Student: This site mixes greasy side chains with many acidic ones. How does a small binder cover the first kind while satisfying the charges of the second? The target is the chemotaxis protein CheW from Caldalkalibacillus.

Target sequence: MMANSKLESHKIVAFRLGTEEYGVPIGQVVSIERMQKPTKIPKVPKHIRGVLNIRQQVIPIADLRTYLLEAECTDEDDTRIIVIDVDGRSMGLVVDEAKDVLDIDPDQVQQVDLHGAASESVLGIAKVDERLIILLNMSKLLNELDPSGILQEIQHMAQLEQQDGEEAGPAEADGEGADEKVSQAAEDGLAK

Starting binder, a 63-residue minibinder: PSEEERERLLMALIMYVYMLFVQYKDQGDIEMFYRKVMRLSKRYPEFKDELMKNYNILMAQLQ

The two are predicted to dock like this:
Amino acid sequence: MMANSKLESHKIVAFRLGTEEYGVPIGQVVSIERMQKPTKIPKVPKHIRGVLNIRQQVIPIADLRTYLLEAECTDEDDTRIIVIDVDGRSMGLVVDEAKDVLDIDPDQVQQVDLHGAASESVLGIAKVDERLIILLNMSKLLNELDPSGILQEIQHMAQLEQQDGEEAGPAEADGEGADEKVSQAAEDGLAK
Amino acid sequence: PSEEERERLLMALIMYVYMLFVQYKDQGDIEMFYRKVMRLSKRYPEFKDELMKNYNILMAQLQ
């Protein structure tokens, strides 16, 4: 996508972290959900809240307030989970408020040198009317949230399970009804 | 394999076990959760003890 400038609709979903507004390309947003309590996972980075089952897909949940603001975070009525997918990598992002969809003009985006301030995922700042929207590169943001590549490893593990295919479904399919199966092998071993 | 690579793989496996638990608990098929964890333990035998430890922690939450 080398000529990606003006041919693309630059619609973003605006969201709030603290007093600042951020934007994510709408094409990368799967859904916006009310906050739910994730199942905690031991020994993960503090910005990883755990996992949730959202629309029959279990995804990791990262708290952008914790990651980008280094703030103690409470979940309130406006707290939302923005579910994103970038090249098969799915993650839910906890934000203080999910706002509206905005059209931005890429020619009006000011590139800002933040010198490692918030994140290397910042593309620049768009001004829409009186609002300043910090635009994020979601691919880089996901890499920063998971620098060890754990999500890619999990995606690989899940692919291997689908290729095995045999035990993905319900219980027995061979009409036996049985929960006892392999005891016969043990009995044969004893007949020596 | 480096110690960092080993720790990364272990963390991915633990997170995946927790994701499988949530998935199959919600589906009401906890036997499939067991089968998936046992399959992981066979594929990654060097992590079997940690995998089974986390399996047991999660199953205790169903009490």
């Amino acid at each position: 996508m080398m000529a990606n400038s003006k041919l693309e609709s630059h619609k973003i979903v605006a969201f709030r972290l603290g007093t600042e507004e951020y934007g994510v390309p709408i094409g990368q947003v799967v859904s916006i959900e009310r906050m739910q309590k994730p199942t905690k996972i031991p020994k993960v980075p503090k910005h990883i809240r755990g996992v949730l089952n959202i629309r029959q897909q279990v995804i990791p949940i990262a708290d952008l307030r914790t990651y980008l603001l280094e703030a103690e975070c409470t979940d309130e009525d406006d707290t939302r989970i923005i579910v994103i997918d970038v090249d098969g990598r799915s993650m839910g992002l906890v934000v203080d408020e999910a706002k509206d969809v905005l059209d931005i003009d890429p020619d009006q985006v000011q590139q800002v040198d933040l010198h490692g301030a918030a994140s290397e995922s910042v593309l620049g700042i768009a001004k829409v009317d009186e609002r300043l929207i910090i635009l994020l590169n979601m691919s880089k943001l996901l890499n920063e949230l998971d620098p060890s590549g754990i999500l890619q490893e999990i995606q690989h593990m899940a692919q291997l399970e689908q290729q095995d295919g045999e035990e993905a479904g319900p219980a027995e399919a061979d009409g036996e009804g049985a929960d006892e199966k392999v005891s016969q092998a043990a009995e044969d071993g004893l007949a020596k | 394999p480096s110690e960092e690579e080993r720790e990364r793989l272990l963390m991915a496996l633990i997170m995946y076990v927790y994701m499988l638990f949530v998935q199959y608990k919600d589906q009401g098929d906890i036997e499939m959760f067991y089968r998936k964890v046992m399959r992981l333990s066979k594929r990654y035998p060097e992590f079997k003890d940690e995998l089974m430890k986390n399996y047991n922690i999660l199953m205790a939450q169903l009490q």

Tutor: Its first helix lies across the target's Ile41, Val58, Ile150 and Ile154, while its second faces Glu161 and Asp164. Every structure and outcome we discuss is computed, and none is measured in an assay. Each variant is compared with the template, the best design up to that point.

Student: The binder's Arg39 only grazes the target's Asp164. True or false: the R39E variant is predicted to outperform the template.

Tutor: False, it is predicted to underperform by a wide margin, and no reliable binding arrangement emerges. Glutamate beside an acidic stretch of the target probably brings repulsion.

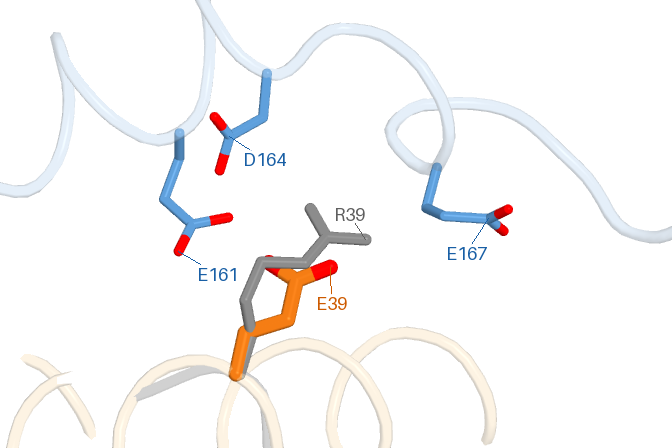
R39E near the target's Glu161, Asp164 and Glu167, with the old side chain gray, the new one orange and target residues blue. Only one of the repeated predictions is pictured each time, with dashes for its possible hydrogen bonds; only those that persist from model to model count as bonds in the text.

Student: Binder Leu9 rests against target Glu153. Could L9W cost some predicted grip?

Tutor: Yes, the modelled grip loosens, and the binder's placement becomes uncertain. The bulky ring may be hard to accommodate in this setting. We keep the starting design.

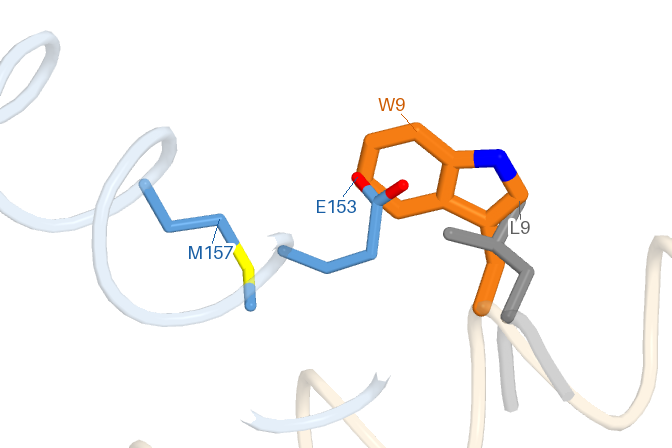
L9W near the target's Glu153 and Met157.

Student: Binder Met11 lies against target Lys43 and Ile150, and Met15 against Ile41 and Ile154. True or false: M11Q/M15G strengthens predicted binding.

Tutor: True, predicted binding improves, and this becomes the template. Gln11 still meets Ile150 and hydrogen-bonds to the backbone of Lys43, while Gly15 hardly reaches its neighbors. The binder shifts, and its Arg8 gains a salt bridge to Glu153. Removing bulk may let the helix settle differently, but the two substitutions cannot be credited separately.

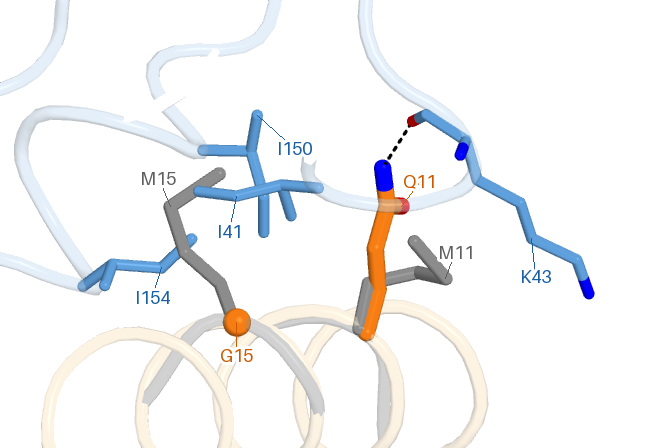
M11Q/M15G with the target's Ile41, Lys43, Ile150 and Ile154.

Student: Next is E7D/R8I/D26H/K36R. Glu7 and Lys36 brush the target's Lys43 and Glu161, and Asp26 hydrogen-bonds to its Asn53. Arg8 engages its Ser148 backbone, Ile150 and Glu153. Would the variant come out ahead?

Tutor: No, it is predicted to fall far behind. Arg36 gains a salt bridge to Glu161, but Asp7 has no lasting contact, His26 merely leans on Asn53, and Ile8 can make neither of arginine's polar bonds. Gln11 loses its hydrogen bond too. Those losses plausibly outweigh the one new bridge.

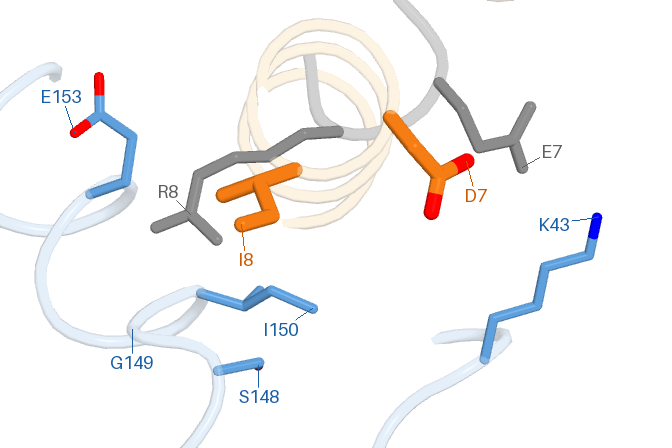
R8I and E7D with the target's Lys43, Ser148, Ile150 and Glu153.

Student: Binder Tyr18 covers target Lys40, Ile41 and Pro42, and Lys36 still skims Glu161. Could Y18K/K36R loosen the modelled hold?

Tutor: Yes, drastically, leaving no trustworthy arrangement. Lysine at 18 puts a positive charge near the target's Lys40 and a hydrophobic patch, which may be unwelcome, though K36R could contribute.

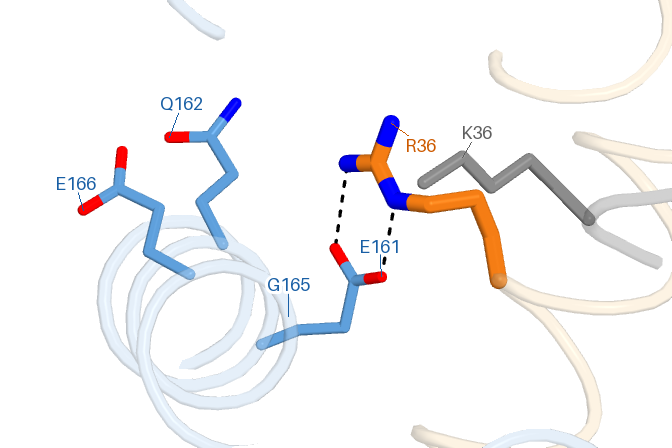
K36R near the target's Glu161, Gln162 and Glu166.

Student: Arg8 has the same three target partners, and Arg39 now forms a salt bridge with target Glu172. True or false: R8N/R39H improves computed binding.

Tutor: False; computed binding gets much weaker. Asn8 just grazes Ile150, His39 just grazes Glu161, and Gln11 again loses its hydrogen bond. Removing two long, positive side chains likely hurts against so acidic a surface.

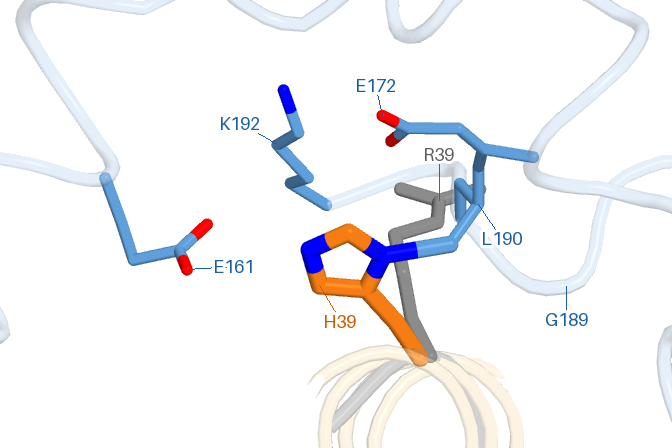
R8N/R39H, showing position 39 with the target's Glu161, Glu172 and Lys192.

Student: Binder Gln23 sits at the fringe of target Asn53, Val58 and Gln162. True or false: the Q23K variant would outperform the template.

Tutor: True, it is predicted to, and it takes over as template. Lys23 lies along Glu161 and forms a salt bridge, probably turning a nearly idle position into an anchor. As the binder moves, Leu9 also reaches the target's Ala186 and Leu190, and Tyr16 reaches Val182.

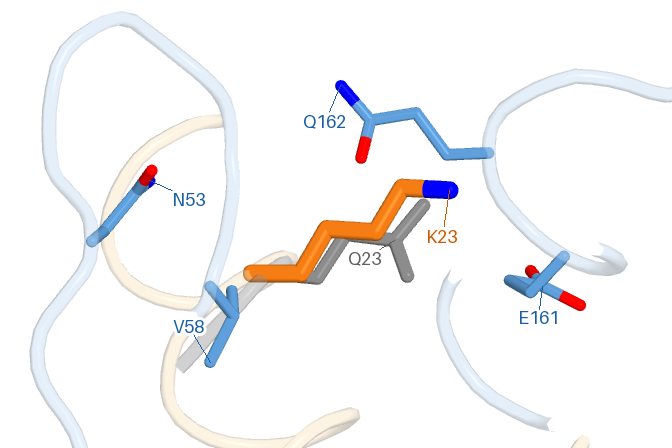
Q23K with the target's Asn53, Val58, Glu161 and Gln162.

Student: Binder Tyr16 and Tyr24 both hydrogen-bond to target Glu161, and Tyr16 also contacts Met157, Ala158 and Val182. Could Y16R/Y24H cost some grip?

Tutor: Yes, the predicted grip loosens greatly. Arg16 bridges to Glu161 but leaves Met157 and Val182, and His24 finds no stable partner. Leu9 also loses its new contacts. An extra salt bridge apparently cannot repay all this, though either substitution could be responsible.

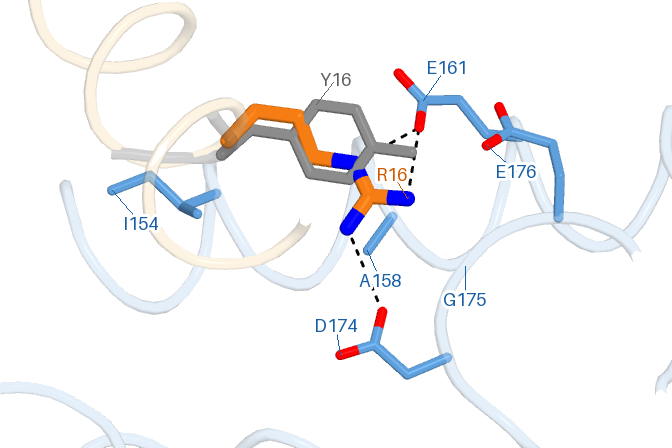
Y16R with the target's Ile154, Ala158, Glu161 and Asp174.

Student: Leu9 now nestles against the target's Ala186 and Leu190. True or false: L9W strengthens predicted binding in this setting.

Tutor: False; predicted binding drops sharply. Trp9 makes no consistent target contact, and the displaced binder loses Tyr16's hydrogen bond to Glu161. Here the ring seems to surrender leucine's packing without replacing it.

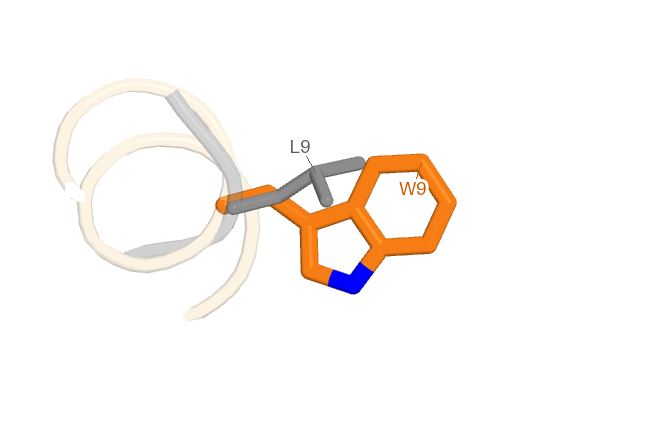
L9W, with no target residue near enough to be drawn.

Student: Tyr18 spans the target's Thr39, Lys40, Ile41 and Pro42. Would the Y18V variant beat the template?

Tutor: No, the two are predicted to roughly tie, so Tyr18 stays. Val18 keeps Thr39 and Ile41. The binder's Ala12 gains contact with Glu153, while Glu7 and Leu9 lose their partners. A small hydrophobic side chain seems sufficient at 18.

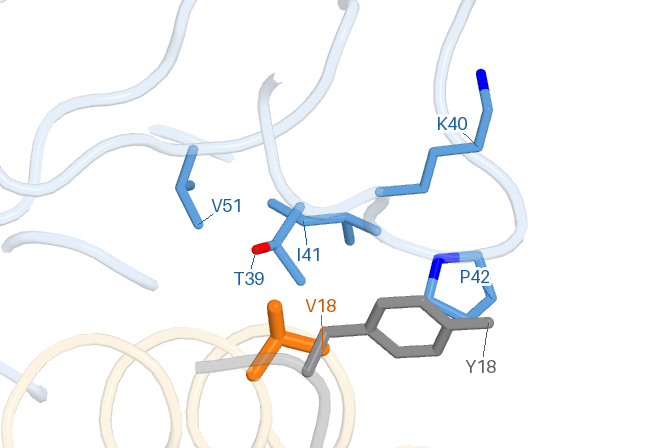
Y18V with the target's Thr39, Lys40, Ile41 and Pro42.

Student: Consider L20M/Y24F/R43L/Y44F. Leu20 touches target Glu161, and Tyr24 hydrogen-bonds to it. Binder Arg43 bridges to Glu180 and Glu187, and Tyr44 hydrogen-bonds to Glu187 and the Ser183 backbone. Could the predicted grip suffer?

Tutor: Yes, severely, and no dependable placement remains. The variant removes a positive charge and two hydroxyls that were all bonding to the target. Their combined loss is a likely cause, but no single substitution is isolated.

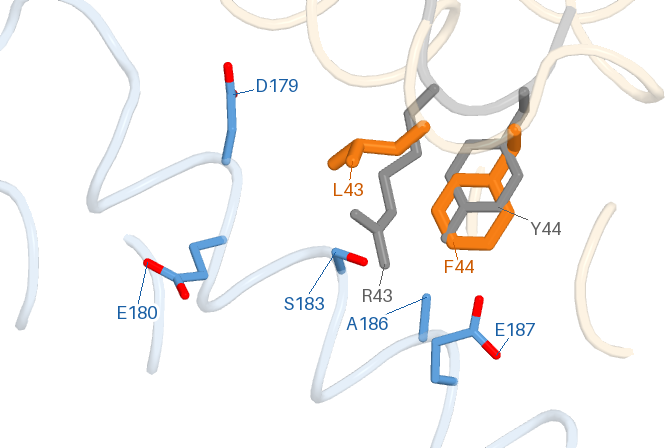
R43L and Y44F with the target's Glu180, Ser183, Ala186 and Glu187.

Student: Gln11 contacts target Ile150 and bonds to the Lys43 backbone, while binder Glu31 has no regular partner. True or false: Q11D/E31K strengthens modelled binding.

Tutor: False; modelled binding weakens. Asp11 forms a salt bridge with Lys43 but gives up both earlier contacts, and Lys31 stays unengaged. Glu7 loses its own bridge to Lys43, so one ion pair may simply replace another while packing on Ile150 is lost.

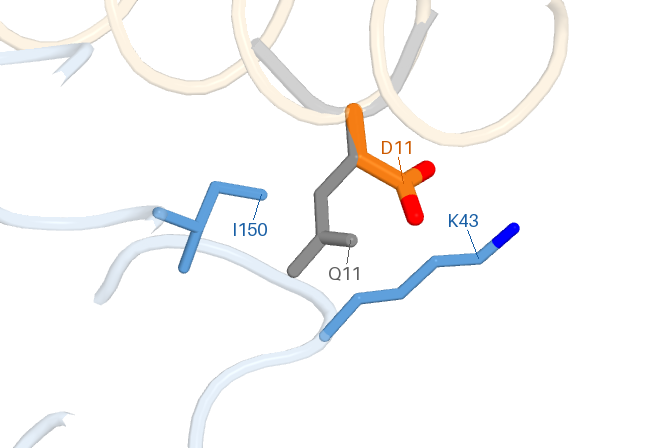
Q11D with the target's Lys43 and Ile150.

Student: Now E7L/A12V/R43Y/L58Y. Glu7 pairs with target Lys43, and binder Arg43 with Glu180 and Glu187. Ala12 lightly touches Ile150, Glu153, Ile154 and Met157, and Leu58 grazes Thr39. True or false: this variant would outperform the template.

Tutor: False, it is predicted to do far worse, with no convincing bound arrangement. Losing the charged partners of three target residues is a plausible reason, though four simultaneous substitutions obscure the cause.

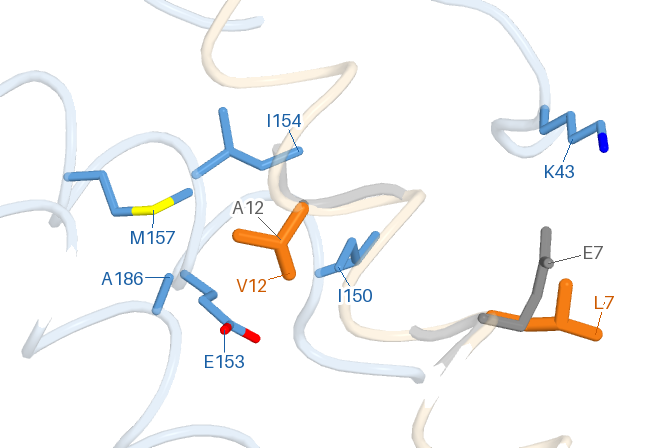
A12V and E7L with the target's Lys43, Ile150, Glu153, Ile154 and Met157.

Student: Take A12V alone, where alanine only brushes those four target residues. Could it cost some grip?

Tutor: No, the predicted grip tightens, and Val12 enters the template. It presses against all four, probably filling space that alanine left empty, although Leu9 loses Ala186 and Leu190. The previous setback therefore seems to involve the accompanying substitutions.

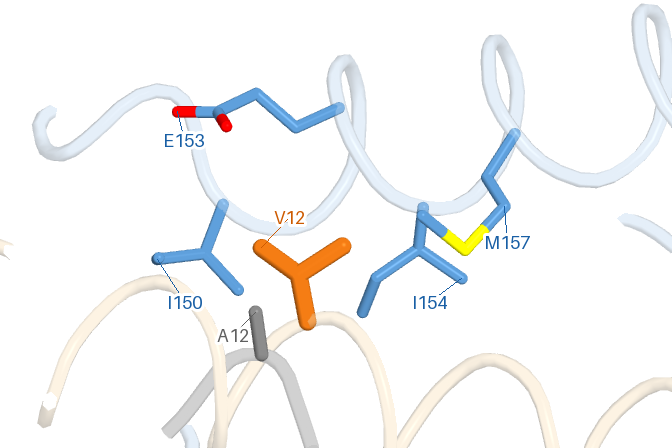
A12V with the target's Ile150, Glu153, Ile154 and Met157.

Student: In L9W/M19Y/L20Q/D26A, Leu9 starts without a steady partner. Met19 contacts the target's Val58, Ile154 and Ala158, Leu20 skims Glu161, and Asp26 hydrogen-bonds to Asn53. True or false: predicted binding strengthens.

Tutor: True, it improves, and all four carry forward. Tyr19 reaches across Ile41, Val51, Val58, Ile154 and Gln155. Trp9 remains out of contact, Gln20 stays peripheral, and Ala26 rests on Asn53 without the hydrogen bond. The broad ring at 19 is an appealing explanation, but it is never tried alone. Tryptophan may be tolerated now because leucine has no packing left to lose.

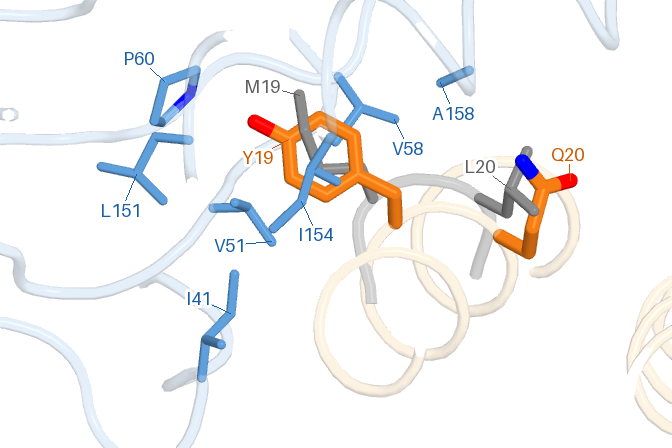
M19Y and L20Q with the target's Ile41, Val51, Val58, Ile154 and Ala158.

Student: Binder Tyr16 lies on target Met157 and Ala158. Would the Y16D variant outperform the template?

Tutor: No, the prediction is about even, and Tyr16 remains. Asp16 keeps Met157 but sits near the like charge of Glu161, while Tyr19 picks up Ala158. The contacts do not really explain why that repulsion is tolerated.

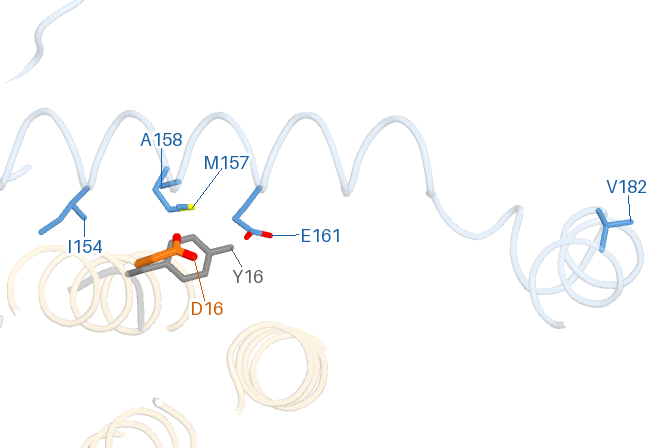
Y16D with the target's Met157, Ala158, Glu161 and Val182.

Student: Binder Tyr44 now has no persistent target contact, and Leu58 grazes target Thr39. Could Y44F/L58M weaken the predicted grip?

Tutor: No, the predicted grip tightens, and both are kept. Phe44 settles against Ser183, Ala186, Glu187 and Leu190, and Met58 against Thr39. Trp9 also gains contact with Glu153 and Gly189. Unlike in the earlier variant containing Y44F, the hydroxyl has no bond to lose and Arg43 is retained, which may explain the difference. The two substitutions share the credit.

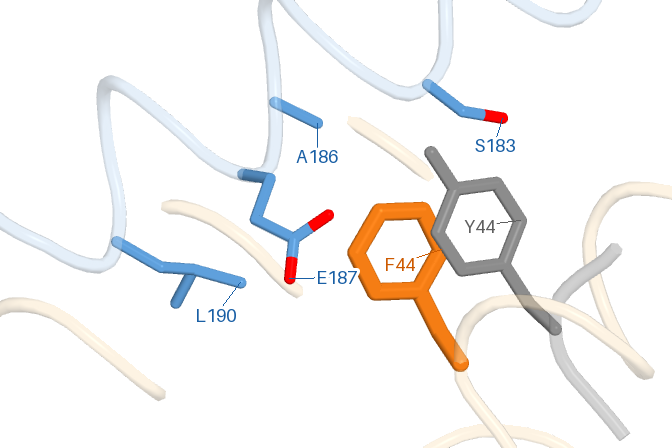
Y44F with the target's Ser183, Ala186, Glu187 and Leu190.

Student: Which design is best overall?

Tutor: That last one, which is predicted to bind far better than the start and has a confidently modelled interface. It carries L9W/M11Q/A12V/M15G/M19Y/L20Q/Q23K/D26A/Y44F/L58M.

Final sequence: PSEEERERWLQVLIGYVYYQFVKYKAQGDIEMFYRKVMRLSKRFPEFKDELMKNYNIMMAQLQ

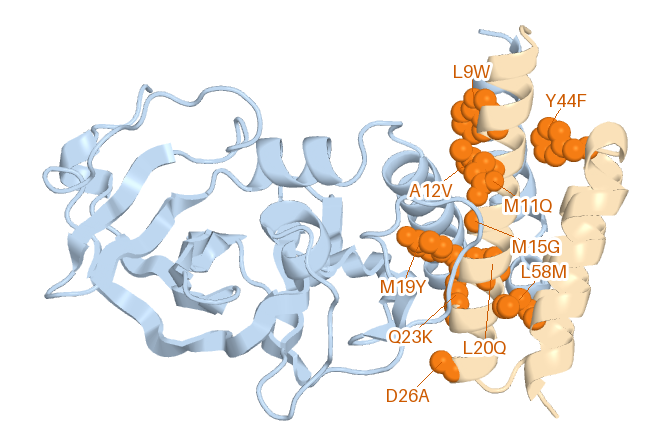
The final complex, with the target pale blue, the binder pale orange and side chains that differ from the start as orange spheres.

Student: So what does this target want from a binder?

Tutor: The predictions favor a snug, mostly hydrophobic first helix flanked by positive charges. Binder Val12 fills the space by target Ile150 and Ile154, Tyr19 covers Ile41, Val51 and Val58, and position 18 takes tyrosine or valine. Gln11 and Gly15 are favored as a pair. Phe44 and Trp9 cover the target's Ala186 and Leu190, though both depend on context.

Around that core, the predictions favor long, positive side chains: binder Lys23 and Lys36 at target Glu161, Arg39 at Asp174, Glu176 and Asp179, and Arg43 at Glu180 and Glu187. Binder Arg8 bonds to the target's Ser148 backbone, and Tyr24 to Glu161. Of these, only positions 23 and 39 are tested singly.

The predictions argue against an acid at 39, tryptophan at 9 while leucine is packing there and, less directly, replacing Arg8, Tyr24 or Arg43. They also discourage trading established packing and hydrogen bonds for a new salt bridge.